Side chains at the interface with an ACT domain

A tryptophan on a helix was the landmark of this site on the target, an ACT domain-containing protein. The starting design, a 94-residue minibinder, met it with its first and third helices, while its second strand paired with a neighbouring target strand.

Target sequence: MTPKIAGLLTATGHQITVRTSSGGMRVAAIWQVLMPVARDIECVRIVTNSERGFEDMTISFSETIPGSLNAVLRQFEKMTWVATAQLC

Starting binder: SLAKLMSPKTIEEILENEILGILRGLKPGQAKKAKRRTQDVIKKYGLDIKFNLEESPKGKYLLEIEIDLKGYSLETKEVYFDFPDKAREIINNN

Modelled complex:
């Protein structure tokens, strides 16, 4: 067991969080969208919460990645299995 | 590790098909078994993945998985994302 998850994702760059309902996350489809920016990814975190009925994937990017993340966000927003997508 | 070199699967394939698949079918009271199976997958593929799985008294689960890619070379990061045919197949079949 590795209980270090809480508080570890203090990112210095932008994050995108993709939320689905339980069982709805399609990691392969997310990866396909992320391929053009794969070099800028610093961390991926997945949270599955059965009590609240959601699955989140949070992708953390380096500080040096400019502006292309809006295009990534729009790709996630078009996916019918994505409940929300947020850029922070 | 040698197991990592002999297994061509990407982290995406392992996450979706082997780890999340276990947890999506998780029933109350099965957290210990699911935790062991997840640890076995991580060990089998030599993954640098951290996870935490908690079960509430009501049999609800919180799973947290973290993959820290800081310090990986660009080539190593691309191995985690080099699976376009697999991703396309999944998208097209739904």
């Amino acid at each position: 067991m590795t209980p270090k998850i809480a508080g570890l994702l203090t990112a210095t760059g932008h994050q995108i969080t993709v939320r689905t309902s339980s069982g709805g996350m399609r990691v392969a489809a997310i990866w396909q969208v992320l391929m053009p920016v794969a070099r800028d990814i610093e961390c991926v975190r997945i949270v599955t919460n059965s009590e609240r009925g959601f699955e989140d994937m949070t992708i953390s990017f380096s500080e040096t990645i400019p502006g292309s993340l809006n295009a990534v966000l729009r790709q996630f927003e078009k996916m019918t299995w994505v409940a929300t997508a947020q850029l922070c | 590790s040698l197991a990592k070199l002999m297994s061509p699967k990407t982290i995406e394939e392992i996450l979706e098909n082997e780890i999340l698949g276990i947890l999506r079918g998780l029933k109350p009271g099965q957290a210990k078994k699911a935790k062991r199976r997840t640890q076995d997958v991580i060990k089998k593929y030599g993954l640098d993945i951290k996870f935490n799985l908690e079960e509430s008294p009501k049999g609800k689960y919180l799973l947290e998985i973290e993959i820290d890619l800081k310090g990986y070379s660009l080539e190593t990061k691309e191995v985690y994302f080099d699976f376009p045919d697999k991703a396309r197949e999944i998208i097209n079949n739904n």

All structures and changes in binding described here were computed, not measured. Each round mutated the baseline, meaning the best binder so far, and mutations were carried forward only where stated.

Round 1 made I67F in the pairing strand, where I67 shared backbone hydrogen bonding with target V44. Basically, it pushed predicted binding sharply downward. F67 kept the pairing and packed against V44, but the binder's third helix lost contacts with target W31 and L34, suggesting that the larger ring disturbed nearby packing.

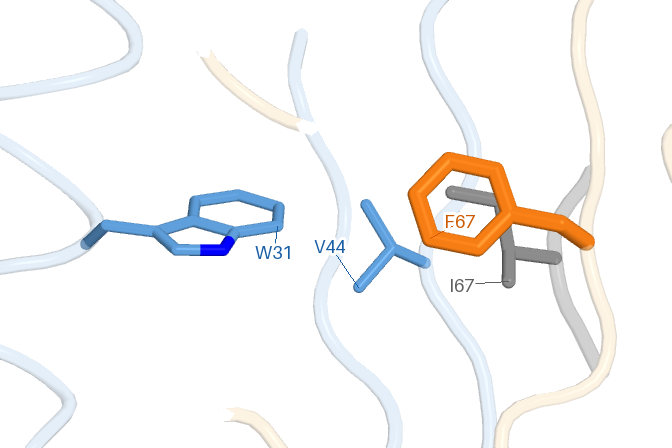
I67F near target W31 and V44, with the old side chain gray, the new one orange and target residues blue. The close-ups each come from a single predicted structure, whose polar contacts are dashed; only those that persist from model to model count as bonds in the text.

Round 2 combined E12D/L15A/L63E/D68E. Binder E12 had touched target V27, A28 and W31, L15 had touched W31, L63 had paired with T48, and D68 had grazed E42. In terms of predicted binding, this was a long step backward. No reliable pose emerged. Shortening the side chains against target W31 may have hurt, but no mutation was isolated.

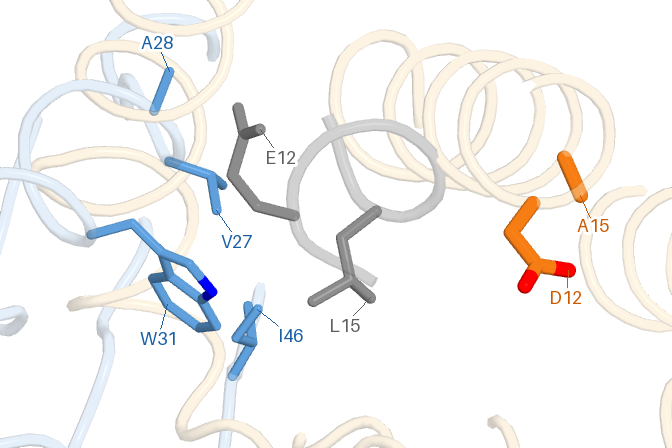
E12D/L15A laid onto the baseline pose, with target V27, A28, W31 and I46.

Round 3 tried F81W in the third helix, where F81 lay against target W31, L34, A38 and I41. No effect on affinity was expected. The indole kept the same partners, so this hydrophobic patch apparently accepted either ring.

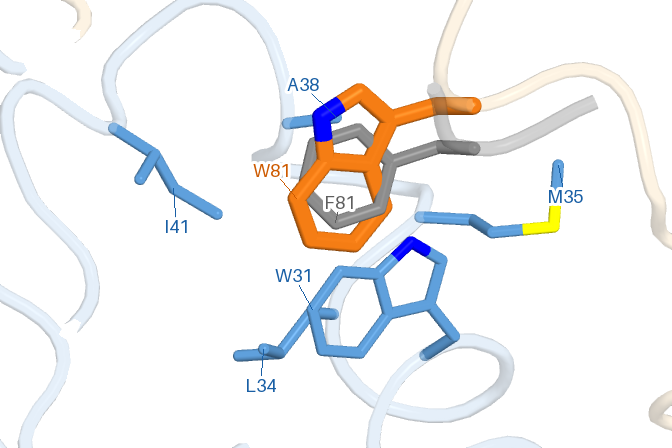
F81W among target W31, L34, A38 and I41.

Round 4 made L74V, shortening a third-helix side chain that rested on target R39. In summary, the change was predicted to be neutral. Valine still reached that arginine.

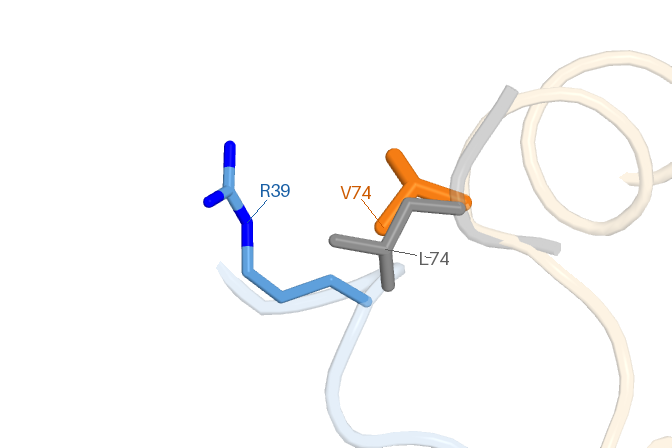
L74V beside target R39.

Round 5 combined I11V/K35E/L74Y/E78L. Binder I11 had brushed target W31, K35 had no stable partner, and L74 and E78 had met target R39, the latter through a salt bridge. Basically, predicted binding went nowhere. Y74 kept the packing while L78 gave up the bridge, which therefore seemed dispensable.

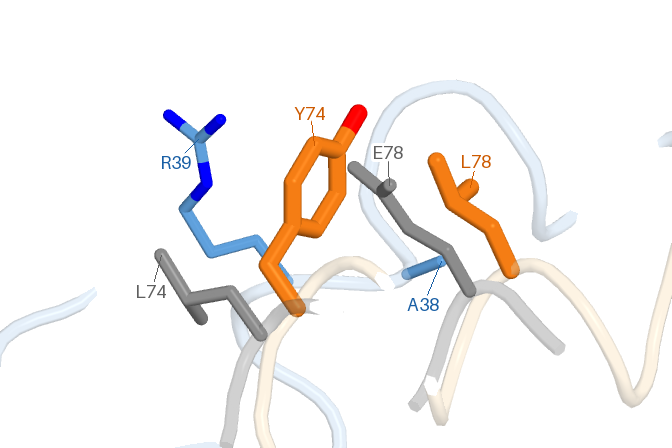
L74Y/E78L with target A38 and R39.

Round 6 tested Y80S, at a third-helix residue whose backbone hydrogen-bonded to target W31. In terms of modelled binding, it was neither a gain nor a loss. The serine had no lasting contact, but the binder shifted and its P8 reached target W31, M35 and A38, perhaps compensating.

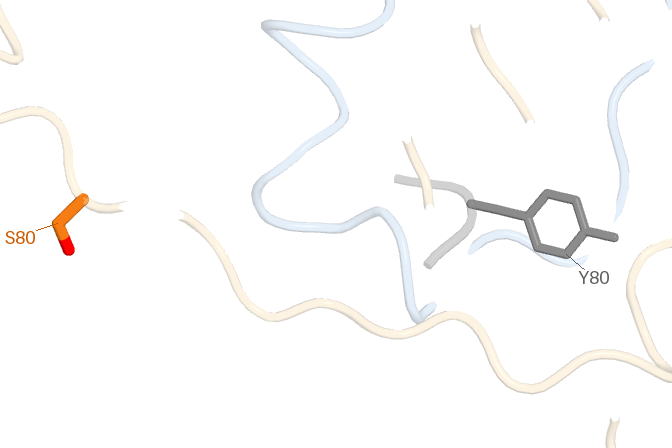
Y80S, with the baseline laid onto the variant's pose.

Round 7 combined F51T/K60R/E64D/I90A. Binder F51 had no stable partner, K60 had touched target S50 and E51, E64 had formed a salt bridge with R45, and I90 had touched A28. The predicted effect on affinity was strongly detrimental. D64 kept the bridge, but R60 lost target S50, A90 lost A28, and the shifted binder gave up packing on target R39. Trimming two hydrophobic residues may have loosened the binder, although the blame could not be assigned.

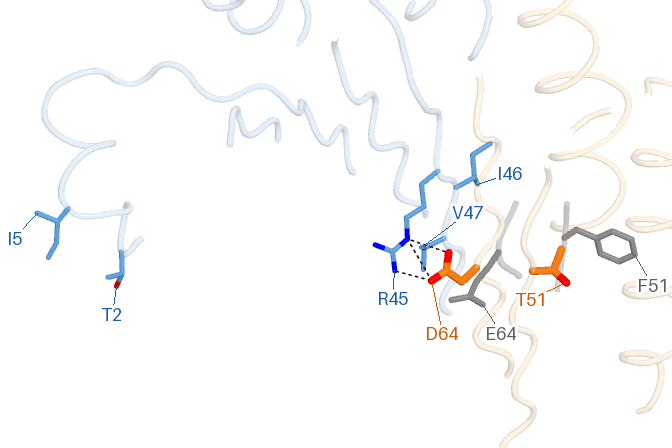
E64D/F51T with target I5, R45 and V47.

Round 8 made Q39R in the binder's second helix, at a position without steady target contact. The summary was a neutral prediction. The new arginine found no partner either.

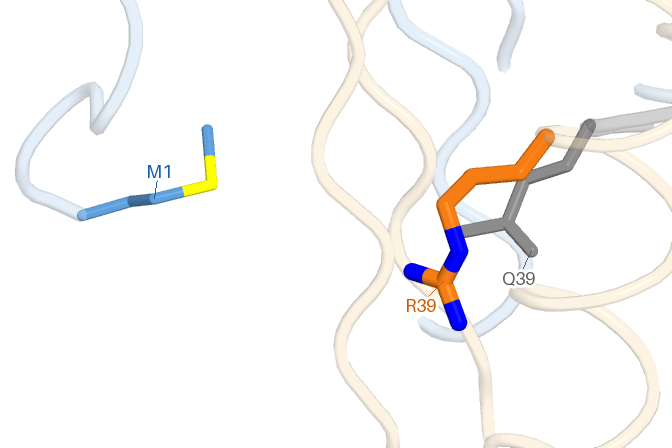
Binder Q39R with target M1.

Round 9 combined E12M/L62Y/L74E/F83M. Binder E12 had lain against target V27, A28 and W31, L62 against N49 and L74 against R39, while F83 had no stable partner. Basically, computed binding stayed put. M12 reached target V44, Y62 added M1 and V47, and E74 formed a salt bridge with R39. Losses elsewhere, including binder L15 against target W31, may have cancelled these gains.

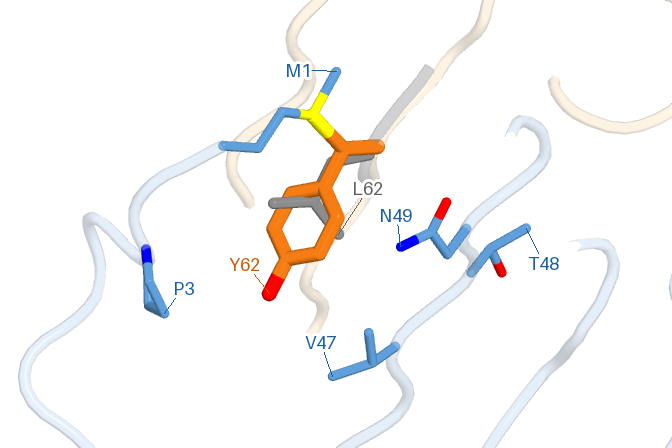
L62Y with target M1, V47 and N49.

Round 10 combined E66R/Y80R/F81W/P84M. Binder E66 had touched target I5, L8 and C43, Y80 and F81 had engaged the W31 patch, and P84 had no steady contact. In terms of predicted binding, this fell far behind the baseline, and no dependable pose was found. F81W alone had been harmless. Repulsion between binder R66 and target R45 was one possible cause.

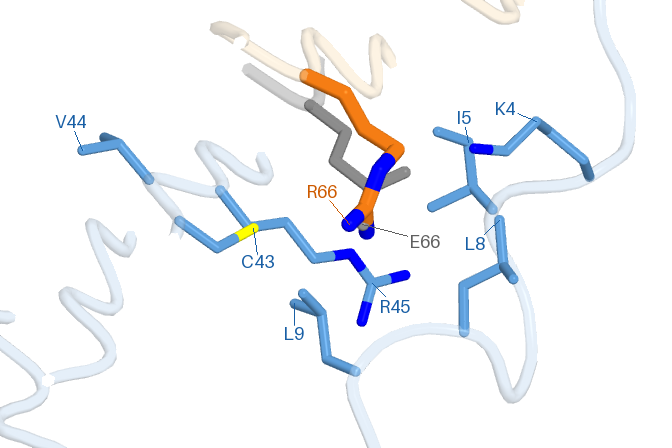
E66R laid onto the baseline pose, with target I5, L8, C43 and R45.

Round 11 made L5S/T10E/G21P/S56N, spread over the binder's opening loop, first helix and first strand, all at positions without stable target contact. The predicted effect on affinity was beneficial, and this became the baseline. N56 hydrogen-bonded to target E51. The pose also shifted, bringing binder P8 to target W31, M35 and A38 while binder E12 and E16 lost contacts with V27. Either the new bond or a first helix reshaped by proline might have helped, but no mutation earned individual credit.

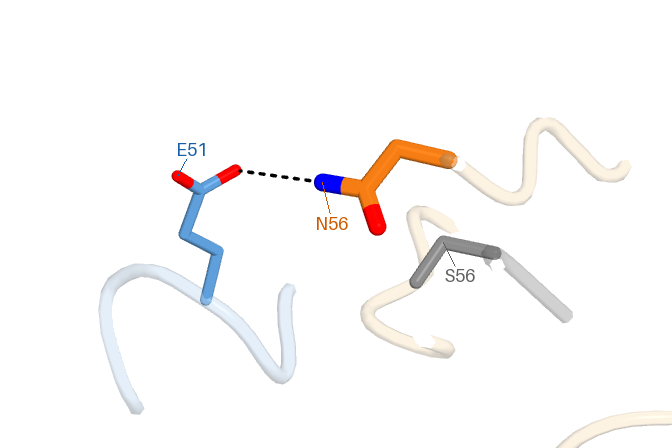
S56N beside target E51.

Round 12 made P84I, replacing a third-helix proline that had no steady target partner. In summary, it was a large predicted improvement, and it joined the baseline. I84 packed against target V44 and I46, and the binder took a different pose. Its L74, K77 and E78 now lay against target W31, its R88 formed a salt bridge with E55, and its first helix no longer made steady contact. Proline lacks the backbone NH that a helix uses for hydrogen bonding, so isoleucine probably both regularised the helix and covered hydrophobic target surface.

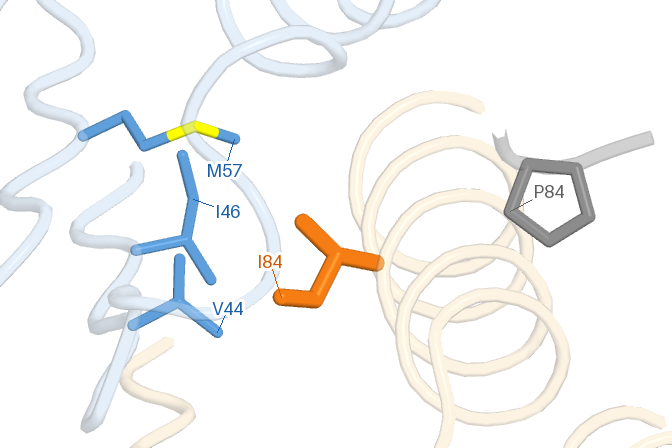
P84I with target V44, I46 and M57, the earlier binder laid onto the variant's pose.

Round 13 combined F51Y/E54S/K60R/Y61W. Binder F51 had grazed target I5, E54 had touched K4, K60 had touched S50 and E51, and Y61 had paired with S50. Basically, predicted binding moved neither way. Y51 and S54 made no lasting contact, while R60 kept its partners and W61 kept the pairing, as might be expected of a bond between backbones.

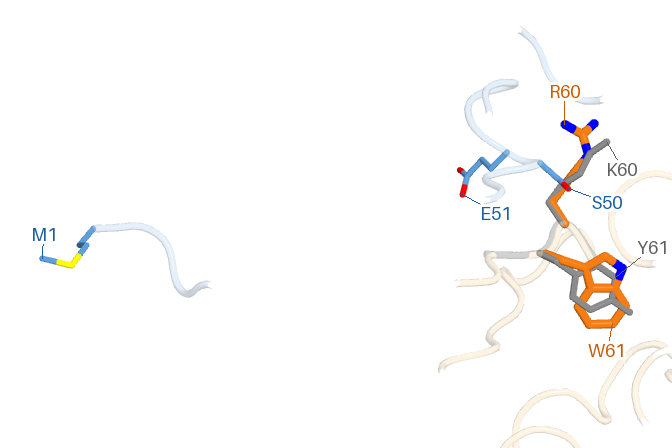
Y61W/K60R with target M1, S50 and E51.

Round 14 tried I84L, where isoleucine covered target V44 and I46. In terms of computed binding, it was level with the baseline. Leucine covered both too, suggesting that the position of the branch mattered little.

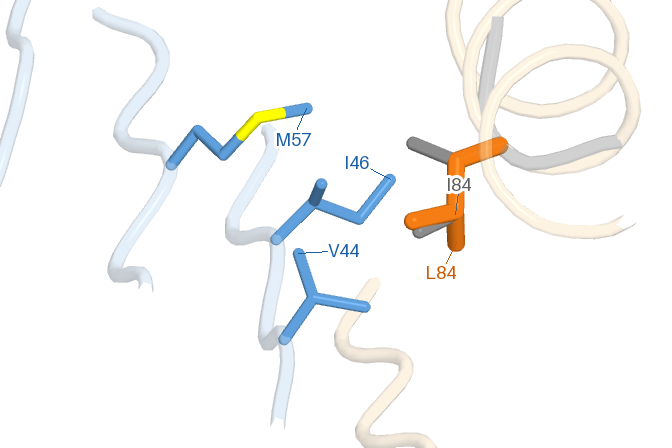
I84L with target V44, I46 and M57.

Round 15 made E54Y in the first strand, where glutamate leaned on target K4. The expected effect on affinity was negligible. Tyrosine did not hold that contact, which evidently contributed little, consistent with the earlier set containing E54S.

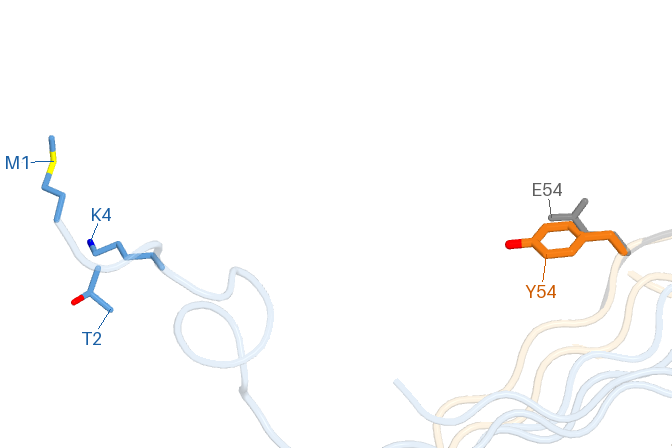
E54Y with target M1, T2 and K4.

Round 16 combined E64K/E66V/K70N/R88P. Binder E64 had bridged to target R45 and bonded to the backbone of K4 and I5, E66 had bonded to the backbone of L9, K70 had paired with E42, and R88 had held M25 and E55. The summary was a severe predicted setback, with no trustworthy pose. Reversing a charge beside target R45 and putting proline into the contacting helix were both plausible causes, neither tested alone.

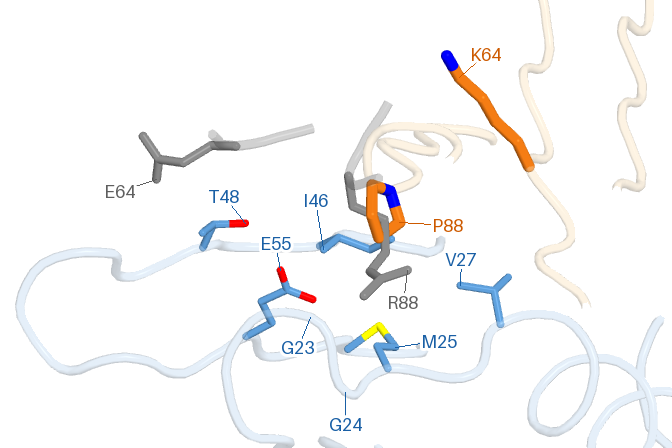
R88P/E64K laid onto the baseline pose, with target M25, V27, I46 and E55.

Round 17 combined D68A/L74R/D85K/N92E. Binder D68 had touched target L9, L74 had touched W31 and A38, D85 had touched V27, and N92 had hydrogen-bonded to E55. Basically, modelled binding held steady. A68 only skimmed the target, while R74 and K85 preserved the packing, presumably through their aliphatic stems. E92 bonded to target S22 and G23 but sat near the like charge of E55, a possible trade-off.

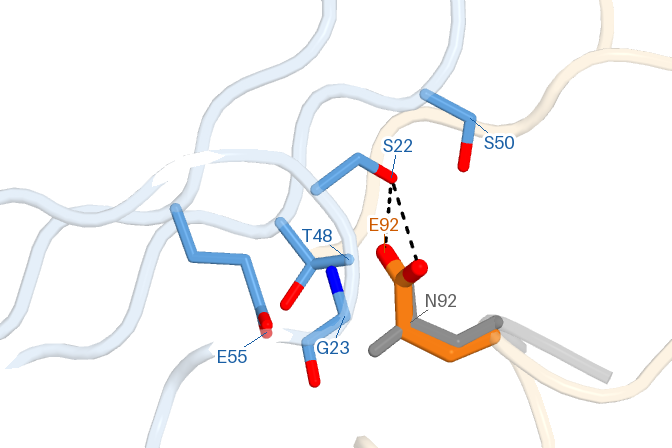
N92E with target S22, G23, T48 and E55.

Round 18 made I84V, shortening the side chain over target V44 and I46. In terms of predicted binding, it was neither better nor worse. Valine retained only I46, so a smaller aliphatic residue apparently sufficed.

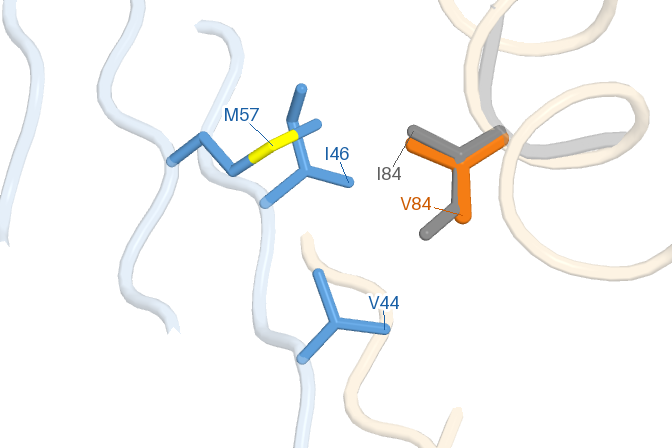
I84V with target V44, I46 and M57.

The best design was that of round 12, carrying L5S/T10E/G21P/S56N/P84I, and it was predicted to bind far better than the start.

Final binder: SLAKSMSPKEIEEILENEILPILRGLKPGQAKKAKRRTQDVIKKYGLDIKFNLEENPKGKYLLEIEIDLKGYSLETKEVYFDFIDKAREIINNN

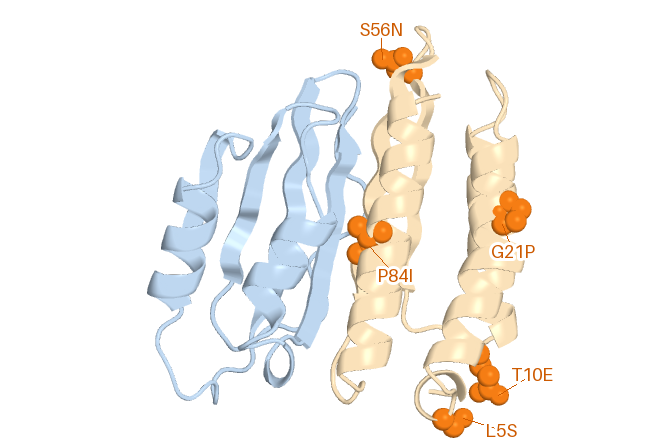
The final complex, with the target pale blue, the binder pale orange and side chains that differ from the start as orange spheres.

Overall, the predictions favored a binder whose residues 61 to 70 ran backbone to backbone along target S50 to E42, with a helix covering the adjoining hydrophobic surface. The clearest preference was for an aliphatic residue over proline at binder position 84, with isoleucine, leucine and valine all serving. Methionine appeared only within an unfavorable set and could not be judged. Binder position 81 carried an aromatic ring against target W31, and in the starting pose position 67 favored isoleucine over phenylalanine. Binder positions 54 and 74 tolerated varied chemistry.

The favored design also kept acidic E64 and E66 near target R45, and basic R88 opposite target E55. On the weaker evidence of combined mutations, the predictions argued against positive charge at binder positions 64 and 66, and against a new proline in the contacting helix.